# Side-chain replacements in a minibinder against FliS

The target is the flagellar secretion chaperone FliS from Deferribacterales.

Target sequence: MQSPYKNYIKQEVEGATKGKLVLLLYDGAIKFMRVSKKAIEENNIQEAHNNIMKAQNIIYELMSTLNMDVGYISRNLMRLYDFMIWQLIEANKEKSKEKVDSVINLMSSLREAWKEVVQKEEGSSKQEQEEGKSINFAG

Starting binder sequence: KINKKVLINFMFPFINIEAGLDPKEQKKLKKTLEKVFNKSNLDTEEEVKKAWKEFEKEAKKNGLEFDYSQLAEFFIIFWRFVKAIFENQ

Predicted starting complex, target first:
Amino acid sequence: MQSPYKNYIKQEVEGATKGKLVLLLYDGAIKFMRVSKKAIEENNIQEAHNNIMKAQNIIYELMSTLNMDVGYISRNLMRLYDFMIWQLIEANKEKSKEKVDSVINLMSSLREAWKEVVQKEEGSSKQEQEEGKSINFAG
Amino acid sequence: KINKKVLINFMFPFINIEAGLDPKEQKKLKKTLEKVFNKSNLDTEEEVKKAWKEFEKEAKKNGLEFDYSQLAEFFIIFWRFVKAIFENQ
């Protein structure tokens, strides 16, 4: 028997709520990165590490949601997430708030763009549109 | 009527990682994108190609030297995607 959690997620993601899940993941990752940046400023090495790791785990979750068969955009988004992971690894090794802030800036930019797309898709009637160019990648 | 905010905010991280920009250069890149694209007409593919060339010139002027030609095709593809999403009616 499939877990009830998976059935719930499938229903929410298959509808207009898929974009909302992506936005929540972005917000969570950005929050953890901001906490780690403050921890670095306060020389709290363990808190910085723990929160960078939490942000990385969210980015891995985002990577797992990508549909790699969708095309060029999804492949490039995968490369971008991979870069963010690598940059956070380096930030954690160096305790560099500048590198953490760099990843925050990239994710915040994506979050703003994704917010606009999600709002537009929720406002559209699906029956009035040819779906060929609708959102076809998870984020 | 294209949503320039979506276009700029999606392209920013991709340009950044391809050009290998440090945090200070990231801020300069964002301003350069905004300067060029907010002033540009982006309604046709020819206008978008022209805007990309203007971005290349402005980026070079601002010390963000990189061969942006490899991103031109991605930019066109992505512009078509954004246009399709936001121009239903």

All structures and effects on binding described here are computed predictions, not laboratory measurements.

## Step 1: isoleucine 77 to glutamine

This replacement in the binder's helix 4 is predicted to improve binding, and the variant becomes the incumbent, the design on which the next step builds. Both side chains rest against target Tyr72, so the contacts do not explain the gain. Possibly a polar amide suits a partly exposed spot beside the tyrosine ring.

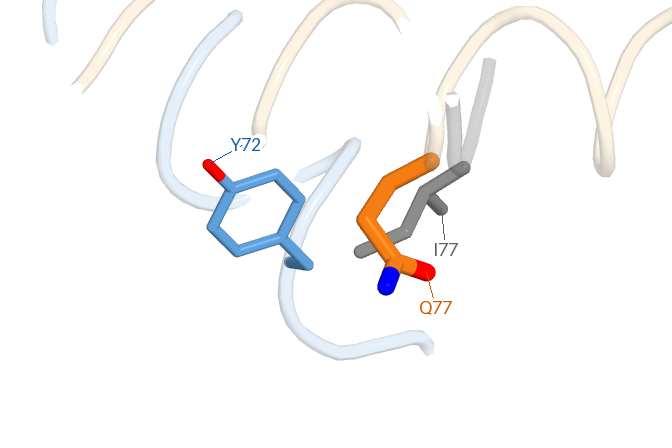
Isoleucine 77 to glutamine, with the old side chain in gray, the new one in orange and target Tyr72 in blue. In every panel, a dashed line is a polar contact in that particular model; some don't hold up in repeat predictions, and the text doesn't count them.

## Step 2: asparagine 9 to methionine

Predicted affinity is far lower, and the incumbent stays. Binder Asn9, in helix 1, hydrogen-bonds to target Ser109 through both backbone and side chain and lies against target Ala113. With methionine, the binder has no reliable placement. The longer, nonpolar side chain cannot reproduce the amide's hydrogen bonding, which probably helps position the helix.

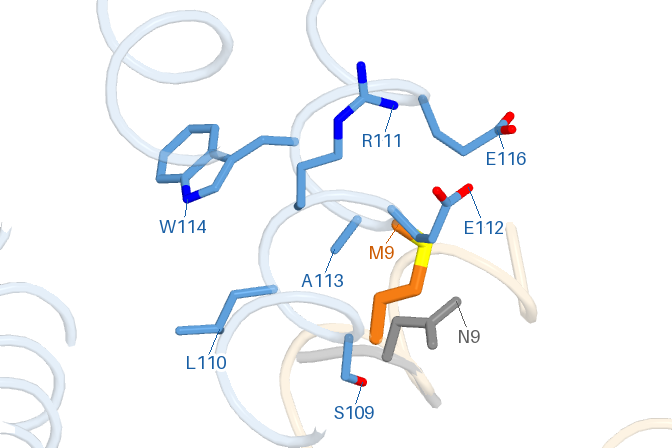
Asparagine 9 to methionine, overlaid on the incumbent's pose near target Ser109, Glu112 and Ala113.

## Step 3: glutamine 26 to methionine

The replacement is expected to reduce affinity and is dropped. In the incumbent, Gln26 of helix 2 hydrogen-bonds to target Ser102 and Asn105, whereas methionine finds no lasting partner. Binder Phe12 also loses target Ser109, and binder Pro13 loses target Leu106, suggesting that the hydrogen bonds help seat helix 1 as well.

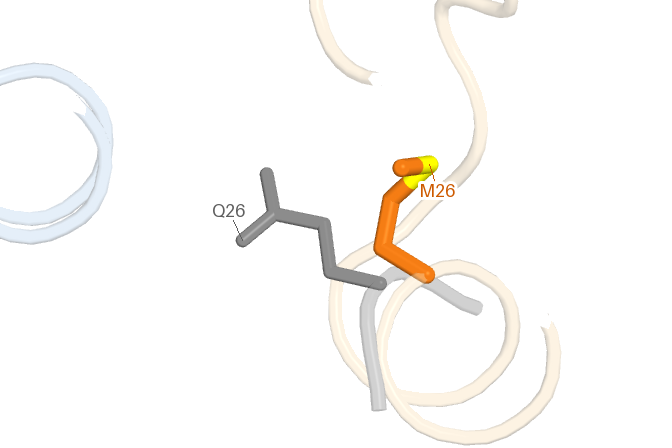
Glutamine 26 to methionine, with the old binder overlaid on the new pose and no target residue near enough to draw.

## Step 4: phenylalanine 86 to serine

Serine here is predicted to destabilize the complex, so phenylalanine stays. From helix 4, the binder's ring lies against target Glu116, Val117 and Lys120, and serine holds none of these contacts. It is probably too short and polar to cover the valine and the carbon stretches of the charged side chains.

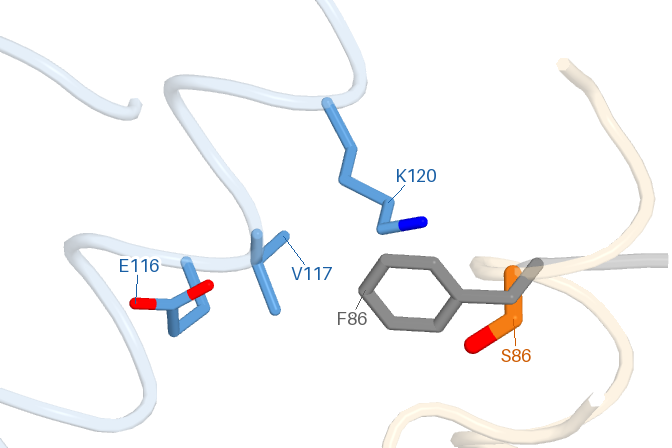
Phenylalanine 86 to serine, beside target Glu116, Val117 and Lys120.

## Step 5: phenylalanine 14 to tryptophan

This step is predicted to impair binding and is not kept. Binder Phe14, in helix 1, sits against target Asn76, Leu77 and Leu80. Tryptophan retains the first and last but trades Leu77 for target Arg79. The larger ring may fit this site less comfortably and have to turn toward the arginine.

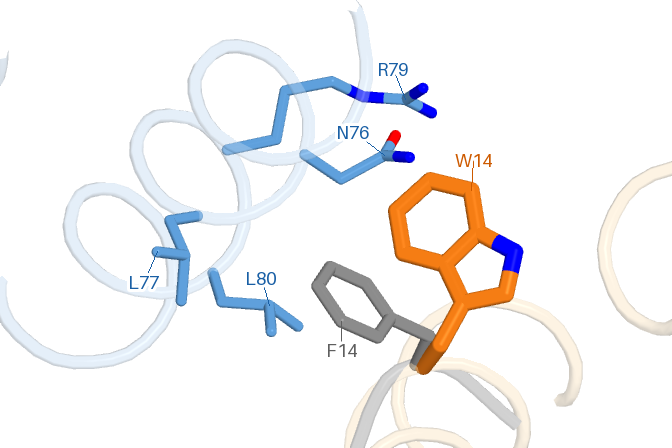
Phenylalanine 14 to tryptophan, among target Asn76, Leu77, Arg79 and Leu80.

## Step 6: phenylalanine 14 to tyrosine, isoleucine 17 to lysine, phenylalanine 78 to leucine

Together these are expected to hurt badly, and the incumbent stands. Its Phe14 and Ile17 share target Leu80, Ile17 also meets target Phe83, and Phe78 covers target Ile73. The variant cannot be placed with confidence. A charge and a hydroxyl on the nonpolar patch around Leu80 are plausible causes, but no replacement is tested alone.

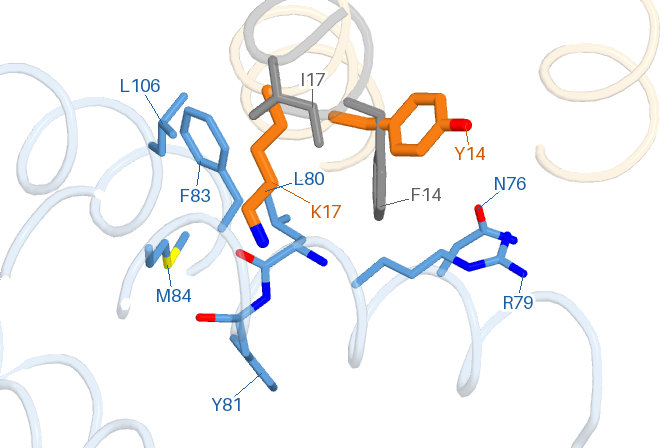
Isoleucine 17 to lysine and phenylalanine 14 to tyrosine, overlaid on the incumbent's pose near target Asn76, Leu80 and Phe83.

## Step 7: phenylalanine 14 to tyrosine, phenylalanine 81 to valine, glutamine 89 to arginine

Predicted affinity is much lower, and none of the three is kept. Binder Tyr14 retains target Asn76 but loses Leu77 and Leu80. Binder position 81 moves from target Ile73 to Ile135, while position 89 has no stable contact in either form. Binder Pro13 also loses target Ser109, and binder Gln26 its hydrogen bond to target Asn105. Poorer cover of the target's leucines and Ile73 may underlie the drop.

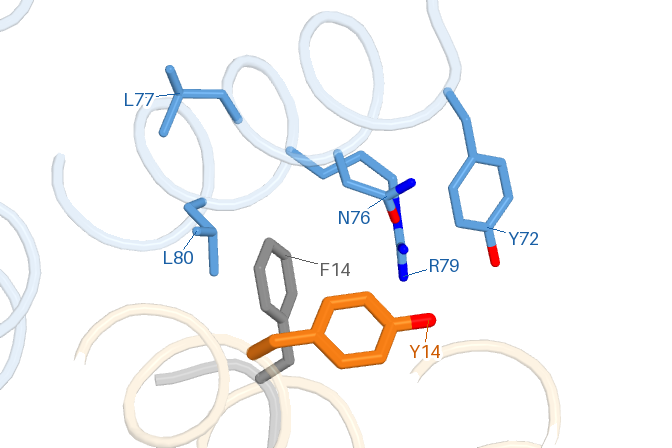
Phenylalanine 14 to tyrosine, near target Asn76, Leu77 and Leu80.

## Step 8: lysine 5 to leucine, glutamine 70 to arginine, isoleucine 85 to tyrosine

Predicted affinity is essentially unchanged, so the incumbent remains. Binder Lys5 forms salt bridges with target Glu112 and Glu116, which leucine merely leans against. Binder Arg70 brushes target Tyr72, where glutamine had no firm contact. Binder Ile85 only grazes target Lys120, but tyrosine meets target Val117 and hydrogen-bonds to Glu121. These gains may offset the lost charge pairs, or each change may matter little.

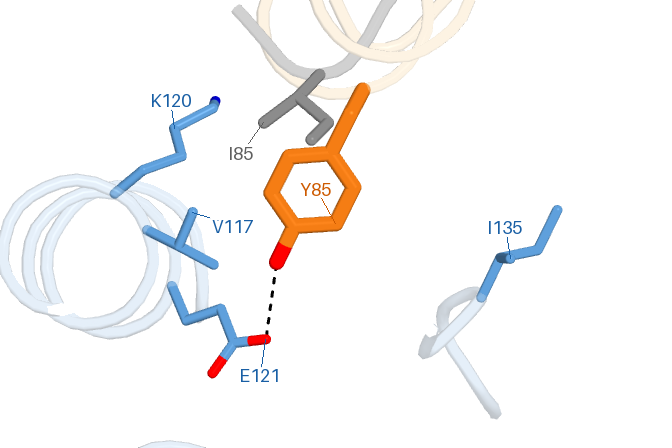
Isoleucine 85 to tyrosine, with target Val117, Lys120, Glu121 and Ile135.

## Step 9: isoleucine 17 to methionine

This replacement is predicted to stabilize the complex greatly, and the variant becomes the incumbent. Binder Met17, in helix 1, keeps isoleucine's contacts with target Leu80 and Phe83 and adds Arg79. Its longer, flexible chain probably follows this surface better than a branched one. Elsewhere, binder Asn9 settles against target Ser109, and binder Gln26 gains contact with target Leu106 and a hydrogen bond to the backbone of target Ser102.

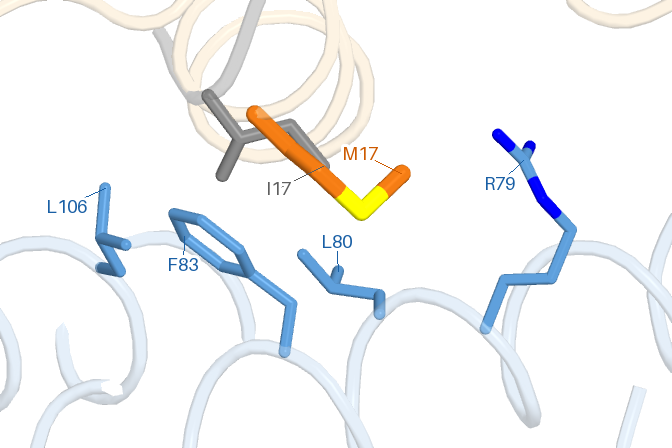
Isoleucine 17 to methionine, with target Arg79, Leu80, Phe83 and Leu106.

## Step 10: phenylalanine 12 to leucine

Leucine is expected to reduce affinity sharply and is not adopted. Binder Phe12, in helix 1, lies across target Leu106 and Ser109, while leucine only skims Ser109. Binder Asn9 loses its close fit against that serine, and binder Gln26 part of its hold on target Ser102. In this background, the ring's reach seems to support neighboring contacts.

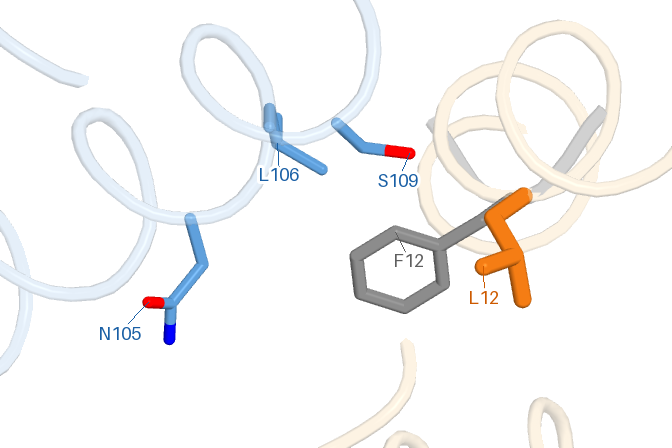
Phenylalanine 12 to leucine, beside target Asn105, Leu106 and Ser109.

## Step 11: lysine 5 to glutamate, glutamine 26 to threonine, glutamine 77 to phenylalanine

The set is predicted to impair binding severely and is discarded. No dependable bound arrangement emerges. Binder Glu5 would face a like charge at target Glu116, lysine's salt-bridge partner. Binder Thr26 is probably too short for glutamine's bonds to target Ser102 and Asn105, and binder Phe77 would add bulk beside target Tyr72. Their separate effects are unknown.

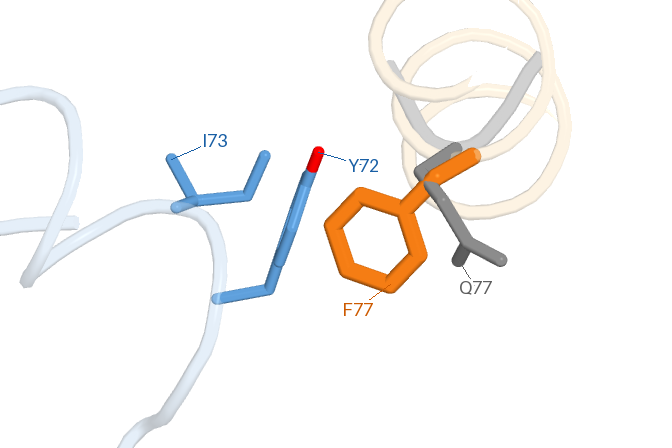
Glutamine 77 to phenylalanine, overlaid on the incumbent's pose beside target Tyr72 and Ile73.

## Step 12: asparagine 16 to valine, proline 23 to leucine, phenylalanine 78 to methionine

This combination is expected to enhance affinity, and all three replacements enter the incumbent. In helix 2, binder Pro23 hardly reaches target Glu98 and Ser102, whereas leucine rests on both and on Asp101. Binder Val16 keeps target Leu106, now with a nonpolar side chain, and binder Met78 keeps target Ile73.

Binder Phe12 gains target Asn105, though some contact with target Ser109 and the bond to the Ser102 backbone are lost. Added nonpolar contact may explain the gain, but no single replacement can be credited.

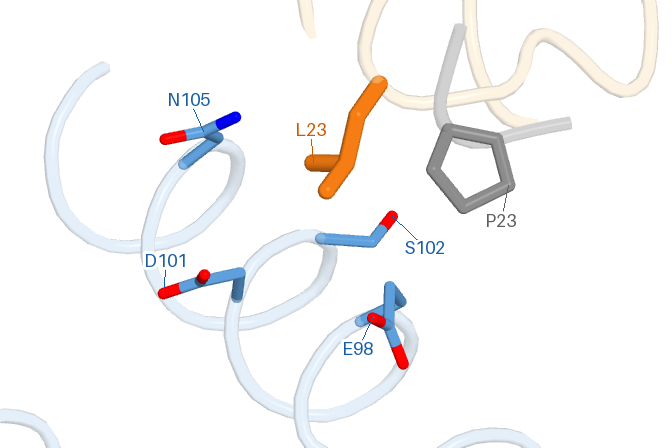
Proline 23 to leucine, with target Glu98, Asp101, Ser102 and Asn105.

## Step 13: phenylalanine 12 to leucine, valine 16 to alanine, leucine 23 to phenylalanine

These are expected neither to help nor to hurt, and the incumbent is retained. Binder Leu12 and Ala16 only graze the target residues their larger predecessors covered. Binder Phe23 exchanges target Glu98 for Asn105, binder Pro13 gains target Ser109, and binder Gln26 gains target Leu106, while binder Asp22 nears the like-charged Glu98. Since leucine at 12 was costly in step 10, the changed surroundings, perhaps the new ring at 23, appear to compensate.

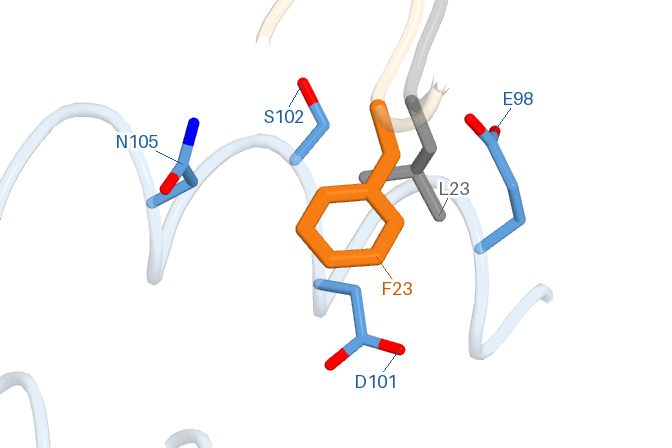
Leucine 23 to phenylalanine, with target Glu98, Asp101, Ser102 and Asn105.

## Step 14: valine 16 to isoleucine

Predicted affinity stays about level, and valine is kept. Either binder side chain contacts target Leu106, but with isoleucine, binder Phe12 loses its own contact there. The extra carbon may simply redistribute cover of the same leucine.

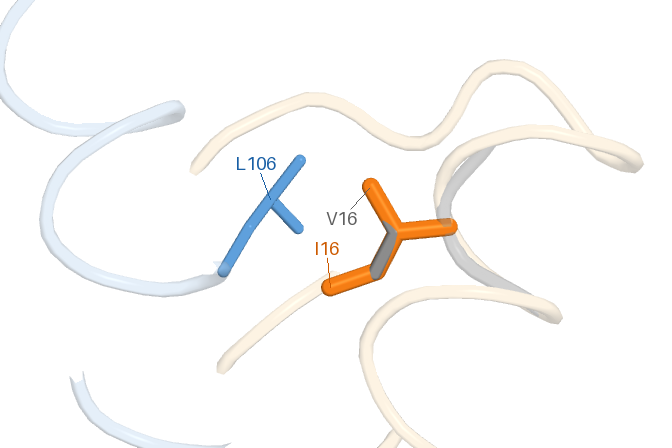
Valine 16 to isoleucine, beside target Leu106.

## Step 15: proline 13 to leucine, glutamine 26 to leucine, asparagine 88 to tyrosine

The trio is predicted to destabilize the complex severely and is rejected. In the incumbent, Pro13 nestles among target Leu80, Leu106 and Leu110, Gln26 bonds to target Ser102 and Asn105, and loop residue Asn88 brushes target Glu131. The variant's placement is uncertain. Leucine could crowd the proline's site and cannot make glutamine's side-chain hydrogen bonds, so either might contribute.

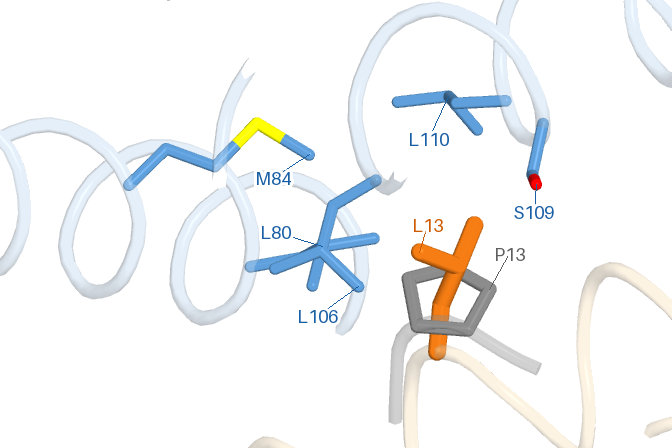
Proline 13 to leucine, among target Leu80, Leu106 and Leu110.

## Step 16: phenylalanine 14 to isoleucine

Isoleucine is predicted to leave binding much as it is, so the incumbent holds. It keeps target Asn76 and Leu80 but loses Leu77. Binder Asn9 gains contact with target Ser109, and binder Phe10 loses target Val117. An aromatic ring thus seems unnecessary here, and losing Leu77 is unlikely by itself to explain the tryptophan result in step 5.

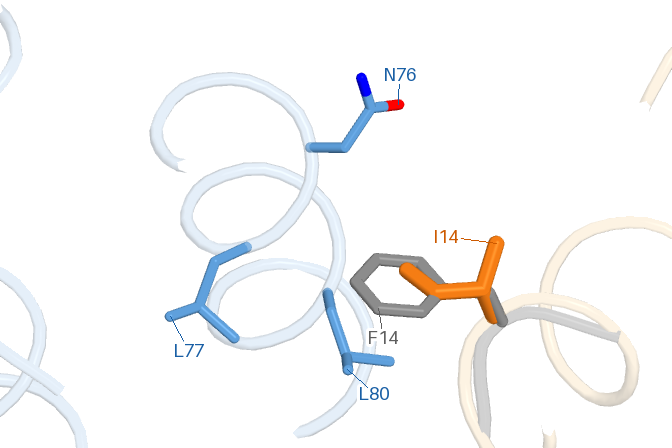
Phenylalanine 14 to isoleucine, with target Asn76, Leu77 and Leu80.

## Step 17: proline 13 to leucine, valine 16 to tyrosine, methionine 78 to leucine

Predicted affinity is far lower, and the variant is set aside. It has no trustworthy bound structure. Binder Pro13 and Val16 both contact target Leu106, so enlarging both may push helix 1 away. The effect of leucine at binder position 78, where methionine meets target Ile73, cannot be separated from theirs.

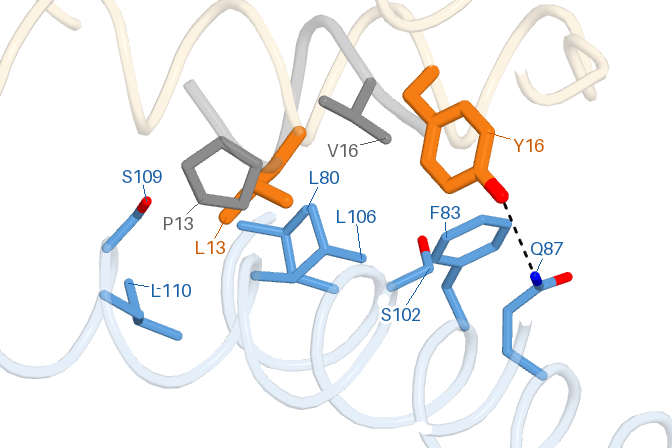
Proline 13 to leucine and valine 16 to tyrosine, near target Leu80, Phe83, Leu106 and Leu110.

## Step 18: phenylalanine 14 to asparagine, methionine 17 to aspartate, phenylalanine 86 to asparagine

These replacements are expected to hurt greatly, leaving the incumbent in place. The variant finds no convincing position on the target. Nonpolar binder side chains covering target Leu77, Leu80, Phe83 and Val117 all become small polar or charged ones, which would probably shed water on binding with little in return.

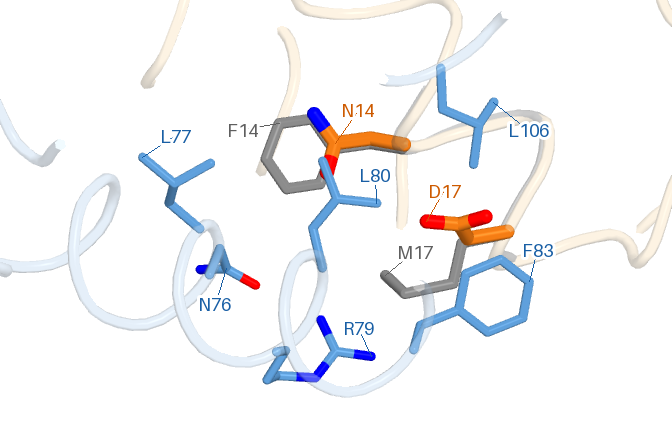
Phenylalanine 14 to asparagine and methionine 17 to aspartate, overlaid on the incumbent's pose near target Leu77, Arg79, Leu80 and Phe83.

## The resulting design

The best design overall comes from step 12, and its predicted affinity is far higher than that of the start. It carries asparagine 16 to valine, isoleucine 17 to methionine, proline 23 to leucine, isoleucine 77 to glutamine and phenylalanine 78 to methionine. Its interface is modelled with confidence.

Final binder sequence: KINKKVLINFMFPFIVMEAGLDLKEQKKLKKTLEKVFNKSNLDTEEEVKKAWKEFEKEAKKNGLEFDYSQLAEFFIQMWRFVKAIFENQ

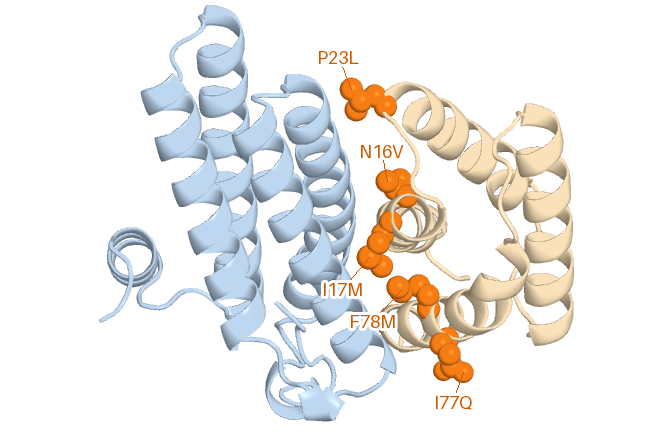
The whole final complex, with the target in pale blue, the binder in pale orange and side chains that differ from the start as orange spheres.

## What FliS wants from a binder

The predictions favor a nonpolar face on binder helix 1, fitted to target Leu80, Phe83, Leu106 and Leu110. Methionine at binder position 17 gives the clearest single gain. Position 14 accepts phenylalanine or isoleucine, and 16 valine or isoleucine. Phenylalanine is the safer choice at 12, as is compact proline at 13, although that proline is only replaced alongside other residues.

Around this face, the predictions favor amides at binder positions 9 and 26, the first bonding to target Ser109 and the second to target Ser102 and Asn105. In helix 4, they prefer phenylalanine at 86 over target Val117 and glutamine at 77 beside target Tyr72. Binder Leu23 and Met78 are supported as a set with Val16.

Replacements expected to hurt include methionine at binder position 9 or 26, tryptophan at 14 and serine at 86. On the less direct evidence of combined replacements, the predictions also argue against polar or charged groups at 14 and 17, extra bulk at 13 and a large ring at 16.